User: I have a 78-residue minibinder designed against a CHY-type domain-containing protein.

Target: MIREHEVRGRVVDDETRCAHWHGPDDVLAILFPCCHEWYPCRDCHDEAAGHAGEVWPEGSGDERALLCGRCDRETSIAEYRATSACGFCGGAFNEGCRTHAHLYFA

Starting design: SMEAMLLRRLREAWVEGGGSSNAIMSVLSEFAKRGLTQEELRDVAAEFVEEMEARGEHPSESMILASIDYIVEEWQAQ

A model of the two together, with the target as the first chain:
């Protein structure tokens, strides 16, 4: 598969798993509003960018800030909050959408 | 102790899960249900991360701590 997104950080495979999380369902990358770059997680961003990542403000639901590492398709913040799965390939993401989404989205 | 047991379970979950966030979260949730406080969970998680970094592993401390806060809030709100 030809990938159309550059994902920065400590990426360890073709499905955007990183040095910090690389289990079967750790396949999500996030677009950070402070730099508009894709990273697999907050730690990857903060290590590479040299600044703390900003979070998307409330009302950003239409922003396509989630990238599925399995199929290289973007999803909106609203779609991500509604389900923990990729709407294109149907594959599950990790269960972090509830537990640490506030690291990325207000 | 429950704290020593949690540390052992986090190590096992990390190794057996191959660095899986779901595996780590499952262990943290279990020990919150068994009665560890937010402070106890955070203290052990910090020790786990320090241990792993000494071995060249880099679990995300920020995501683990954020997950603990959520788990304890959700569990205690019931």
């Amino acid at each position: 598969m030809i990938r159309e997104h550059e994902v920065r950080g400590r990426v360890v495979d073709d499905e955007t798993r990183c040095a910090h999380w690389h289990g079967p369902d750790d396949v999500l990358a996030i677009l950070f509003p402070c730099c508009h770059e894709w990273y697999p997680c907050r730690d990857c961003h903060d290590e590479a960018a040299g600044h703390a990542g900003e979070v998307w403000p409330e009302g950003s639901g239409d922003e396509r800030a989630l990238l599925c590492g399995r199929c290289d398709r973007e999803t909106s913040i609203a779609e991500y909050r509604a389900t923990s799965a990729c709407g294109f390939c149907g594959g599950a993401f990790n269960e972090g959408c509830r537990t640490h989404a506030h690291l990325y989205f207000a | 102790s429950m704290e020593a047991m949690l540390l052992r379970r986090l190590r096992e979950a990390w190794v057996e899960g191959g660095g899986s966030s779901n595996a780590i979260m499952s262990v943290l949730s279990e020990f919150a249900k068994r009665g560890l406080t937010q402070e106890e969970l955070r203290d052990v998680a910090a020790e786990f991360v320090e241990e792993m970094e000494a071995r060249g592993e880099h679990p995300s401390e920020s995501m683990i701590l954020a997950s603990i806060d959520y788990i304890v809030e959700e569990w205690q709100a019931q």

How does it sit?

Expert: Binder Trp14, Ser21, Ile24, Ser60, Met63 and Ile64 gather around target Trp21. The binder's Gly18–Gly19 loop hydrogen-bonds through its backbone to target His22 and Gly23, while helix 4 runs from target Asp43 to Thr99 and His100. All structures and binding outcomes here are predictions, with no measurements behind them.

User: What does p.Pro59Tyr do to the binder?

Expert: It is predicted to impair binding. This loop proline only grazes target His20, yet with tyrosine no reliable pose emerges. Proline's rigidity may help shape the loop.

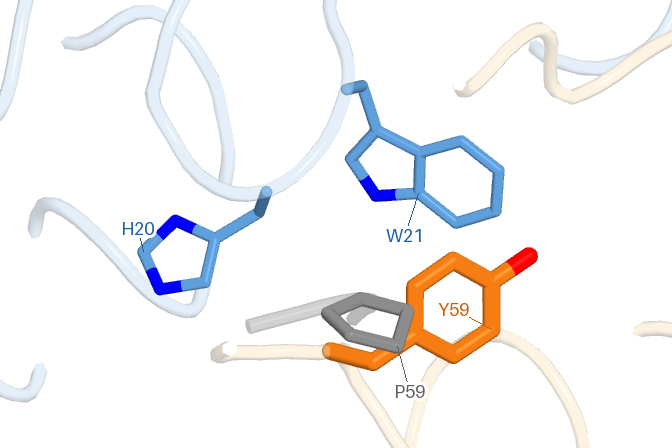
Binder p.Pro59Tyr near target His20 and Trp21, with the old side chain gray, the new one orange and target residues blue. These views use one predicted model apiece and draw its polar contacts as dashes; a bond that most other predictions lack is treated as absent in the text.

User: And p.Ser29Arg with p.Ser67Asp?

Expert: The pair comes out ahead in the prediction and becomes the running best. On helix 2, Arg29 hydrogen-bonds to target Thr99, where serine had no lasting contact. On helix 4, Ser67 bonded to target Thr99 and His100; Asp67 rests against Thr99 and bonds to both His100 and His102. A carboxylate plausibly suits these histidines, though neither substitution can be credited alone.

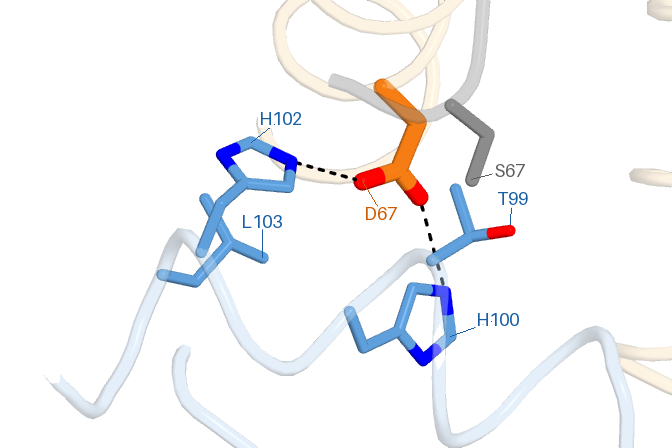
Binder p.Ser67Asp with target Thr99, His100, His102 and Leu103.

User: What about p.Asn22Gln?

Expert: The calculation strongly disfavors it. Asn22 on helix 2 lies against target Asn94, while the glutamine variant cannot be placed with confidence. Both carry an amide, so the extra length is the likely problem.

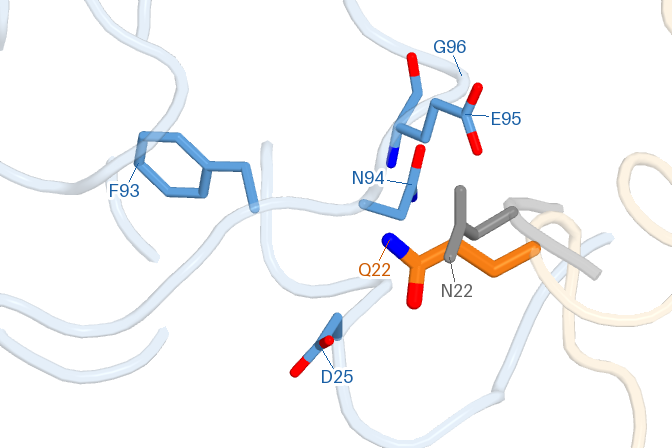
Binder p.Asn22Gln near target Asn94, Glu95 and Gly96.

User: How does p.Met63Val fare?

Expert: It comes out behind in the prediction. From helix 4, Met63 reaches target Trp21, Cys41, Arg42, Asp43, His100 and Leu103. Valine loses the Cys41–Asp43 stretch, suggesting that a short, branched side chain cannot fill this space.

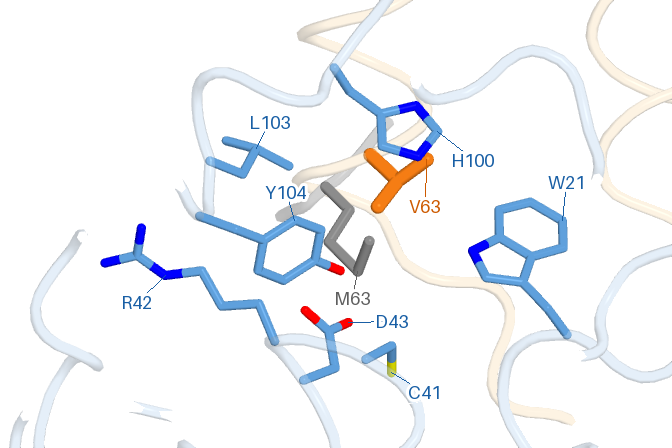
Binder p.Met63Val among target Trp21, Cys41, Arg42, Asp43 and Leu103.

User: And p.Gly19Ser plus p.Arg29Glu?

Expert: Together they are predicted to impair binding severely. Gly19 paired with the backbone of target His22 and Gly23, and Arg29 bonded to target Thr99; now the pose is uncertain. Losing glycine's flexibility, reversing the charge, or both could be responsible.

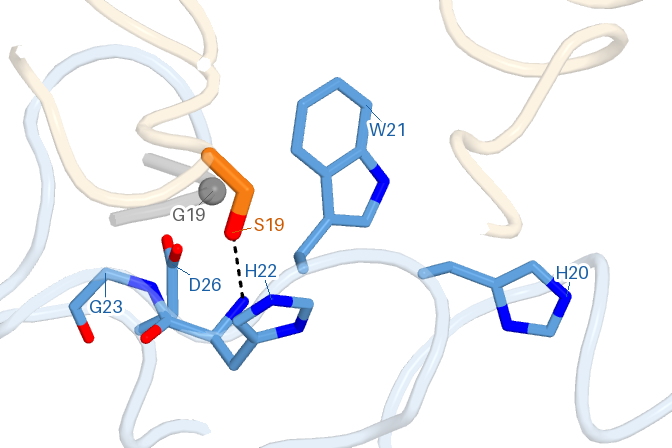
Binder p.Gly19Ser beside target Trp21, His22 and Gly23.

User: What happens with p.Tyr70Gln?

Expert: This variant is disfavored by the calculation. Tyr70 on helix 4 leans on target His102. Glutamine meets target Thr99 instead, and binder Asp67 loses its bond to His102, so a ring may help hold that histidine in place.

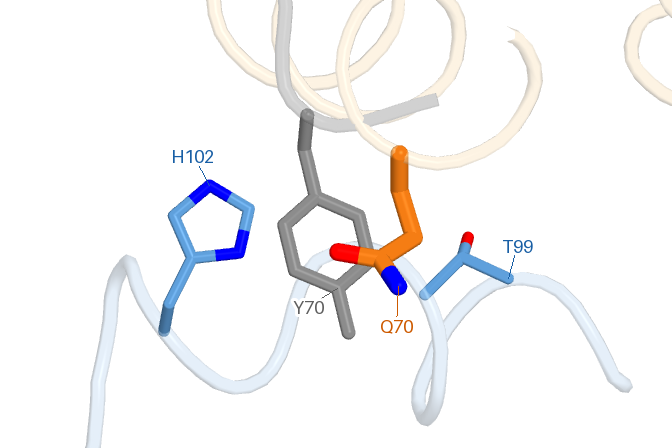
Binder p.Tyr70Gln with target Thr99 and His102.

User: What about p.Trp14Ser with p.Ile71Leu?

Expert: They fall far behind in the prediction. Trp14 on helix 1 contacted target Trp21, and Ile71 on helix 4 contacted target Thr99; the variant has no dependable pose. I suspect the lost aromatic packing, but the two effects are not separated.

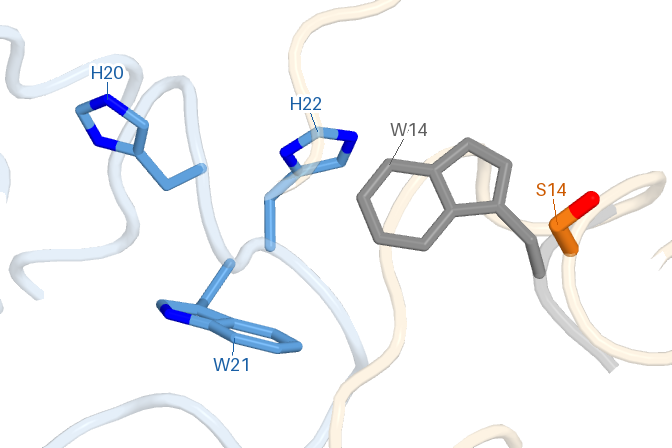
Binder p.Trp14Ser near target His20, Trp21 and His22.

User: And p.Glu61His?

Expert: It is predicted to impair binding. Either side chain at this helix 4 position merely brushes target Asp43, so local contacts explain little. Elsewhere some hydrogen bonds appear, while binder Met25 and Arg29 lose contacts with target Gly96 and Thr99, respectively.

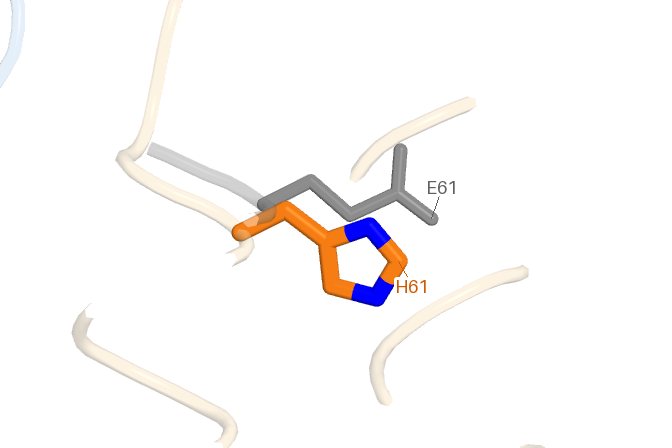
Binder p.Glu61His, with no target residue near enough to draw.

User: How about p.Ser20Gln with p.His58Tyr?

Expert: The calculation heavily disfavors the pair. Both are loop residues at the rim, Ser20 skimming target Trp21, Gly23 and Asp26, and His58 skimming target Arg10, Ala19 and His20. No trustworthy pose remains, which such light contacts do not explain.

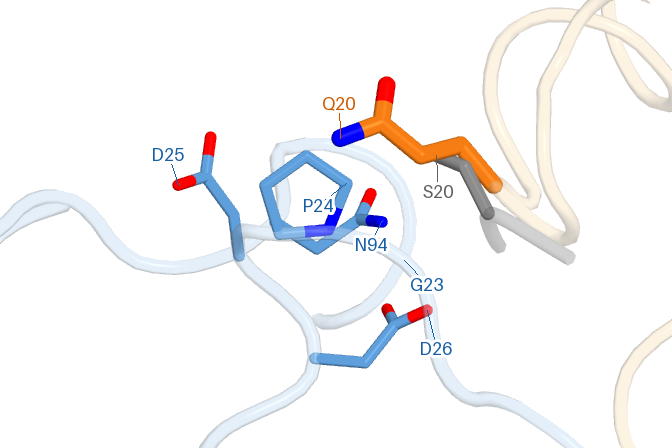
Binder p.Ser20Gln near target Gly23, Pro24 and Asp26.

User: And p.His58Tyr alone?

Expert: It comes out behind in the prediction. Tyrosine settles against target Arg10, which histidine only skimmed, but contacts shift elsewhere, and binder Met63 lets go of target Asp43. The setback is smaller than the pair's, suggesting that p.Ser20Gln adds harm there.

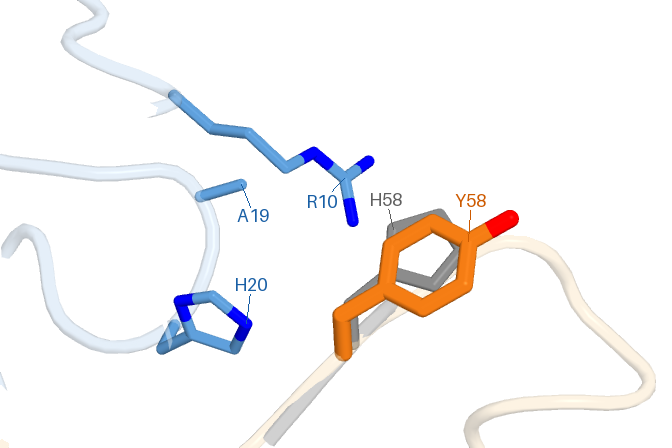
Binder p.His58Tyr with target Arg10, Ala19 and His20.

User: What does p.Ile71Asn do?

Expert: It is predicted to improve binding and joins Arg29 and Asp67 in the running best. Like isoleucine, asparagine lies against target Thr99, and its amide may suit that polar neighbor better. Binder Met25 gains contact with target His100 and binder Pro59 with target Trp21, although Arg29 loses its hydrogen bond.

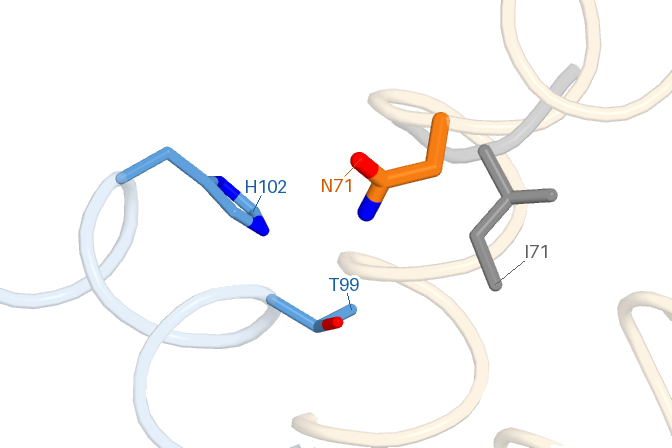
Binder p.Ile71Asn beside target Thr99 and His102.

User: And p.Tyr70His?

Expert: The prediction is about level, so tyrosine stays. Both rings rest on target His102. Given the glutamine result, a flat ring seems to matter more than tyrosine's hydroxyl.

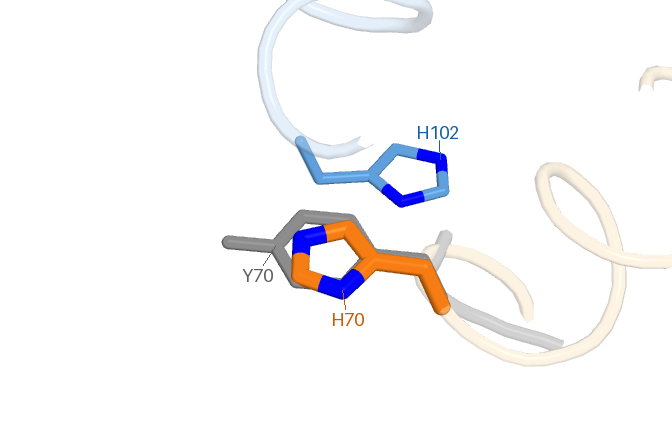
Binder p.Tyr70His with target His102.

User: What about p.Gly18Gln with p.Pro59Val?

Expert: The calculation disfavors this combination. Gln18 keeps the backbone hydrogen bond to target His22, but Val59 gives up proline's contact with target Trp21. That fits a preference for proline without clearing the glutamine of blame.

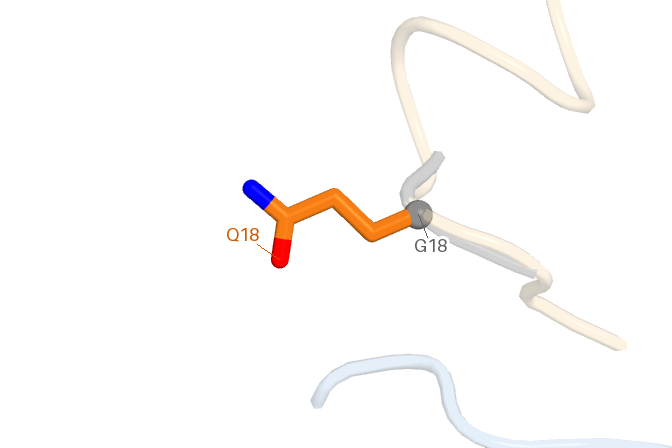
Binder p.Gly18Gln, with no target residue within drawing range.

User: How does p.Ser21Phe fare?

Expert: It is favored by the calculation and enters the running best. Ser21 on helix 2 touched target Trp21 and made side-chain hydrogen bonds to target Asp26 and Asn94. Phenylalanine gives up those bonds, keeps the backbone bond to Asp26, and spans target Trp21, His100 and Leu103. Covering that aromatic and nonpolar patch probably outweighs the loss.

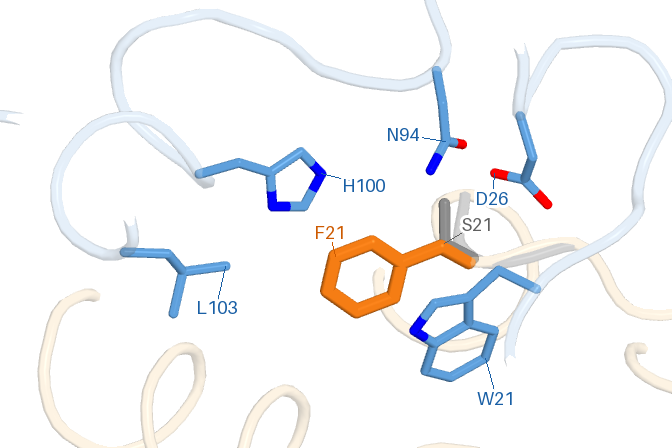
Binder p.Ser21Phe among target Trp21, Asp26, Asn94, His100 and Leu103.

User: And p.Asp67Ile?

Expert: It is predicted to impair binding greatly. Asp67 bonded to target His100 and His102, which isoleucine's side chain cannot do, and the variant's placement is unreliable. This position appears to need a hydrogen-bonding group.

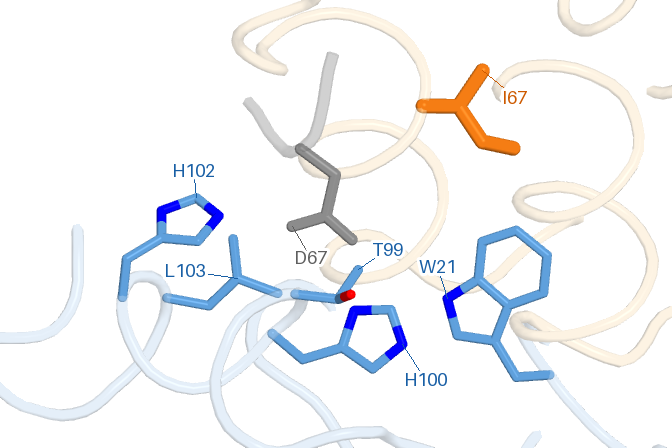
Binder p.Asp67Ile, laid onto the earlier design's pose, with target Thr99, His100 and His102.

User: What about p.Asn22Ser with p.Ser60Asn?

Expert: They come out far behind in the prediction. Asn22 touched target Asn94 and bonded to target His100, while loop residue Ser60 touched target Trp21 and bonded to target Asp43. No convincing pose survives. Both replacements remain polar, so fit may be at fault at either site.

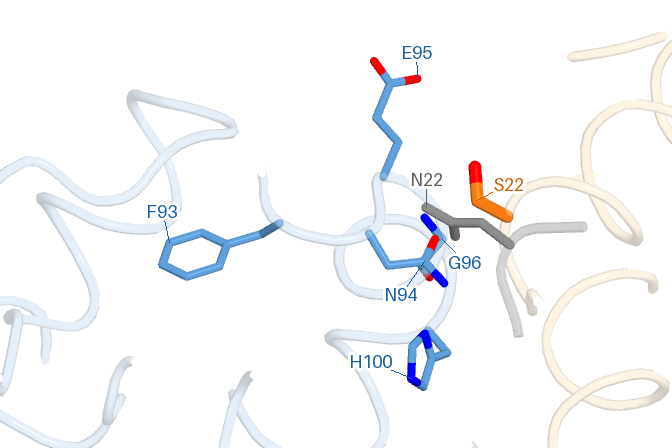
Binder p.Asn22Ser near target Asn94, Glu95 and His100.

User: And p.Glu57Ile?

Expert: The calculation sharply disfavors it. This loop glutamate hardly reaches target His22, and isoleucine makes no persistent contact, so the interface does not explain so large an effect.

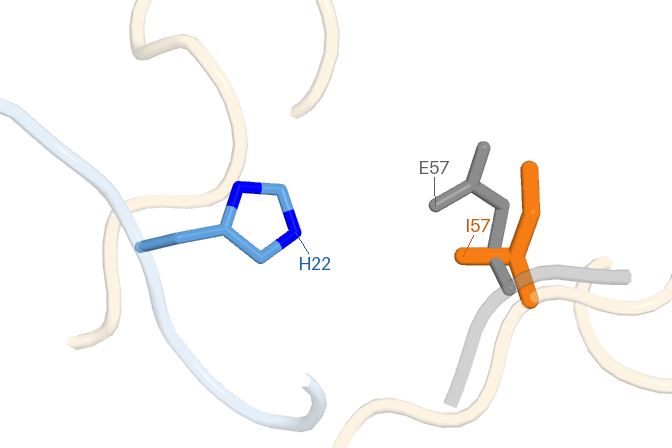
Binder p.Glu57Ile with target His22.

User: Which design is best overall?

Expert: The one carrying p.Ser21Phe, p.Ser29Arg, p.Ser67Asp and p.Ile71Asn, which comes out far ahead of the start in the prediction. In its confidently modelled interface, Asn71 also hydrogen-bonds to the backbone of target Thr99, and binder Glu74 forms a salt bridge with target Arg98.

Sequence: SMEAMLLRRLREAWVEGGGSFNAIMSVLREFAKRGLTQEELRDVAAEFVEEMEARGEHPSESMILADIDYNVEEWQAQ

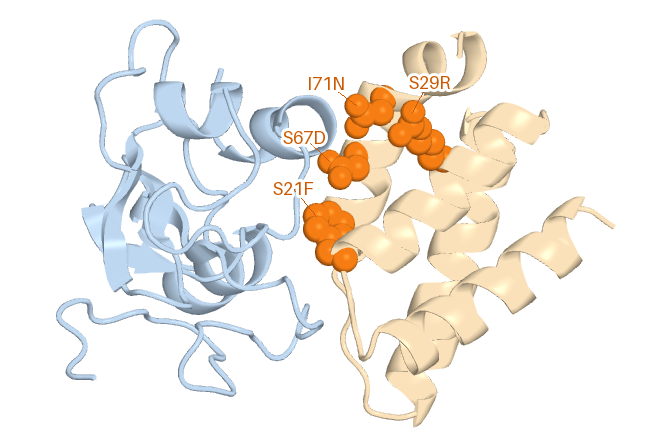
The whole final complex, target pale blue and binder pale orange, with side chains that differ from the start as orange spheres.

User: What does this target want from a binder?

Expert: The predictions favor enclosing target Trp21 with aromatic and nonpolar side chains: binder Trp14, Phe21, Pro59, a long Met63 and Ile64. Around that core they favor well-fitted polar partners, with binder Asp67 at target His100 and His102, Asn22 at target Asn94 and His100, Asn71 at target Thr99, and Ser60 and Ser62 at target Asp43. They also favor a ring at binder position 70 and keeping the glycine loop against target His22 and Gly23. Binder Arg29's own contribution is unresolved.

They argue against shortening binder Met63, lengthening Asn22, making position 67 nonpolar or replacing Pro59. Even binder residues that scarcely meet the target, such as Glu57 and Glu61, should not be assumed free to change.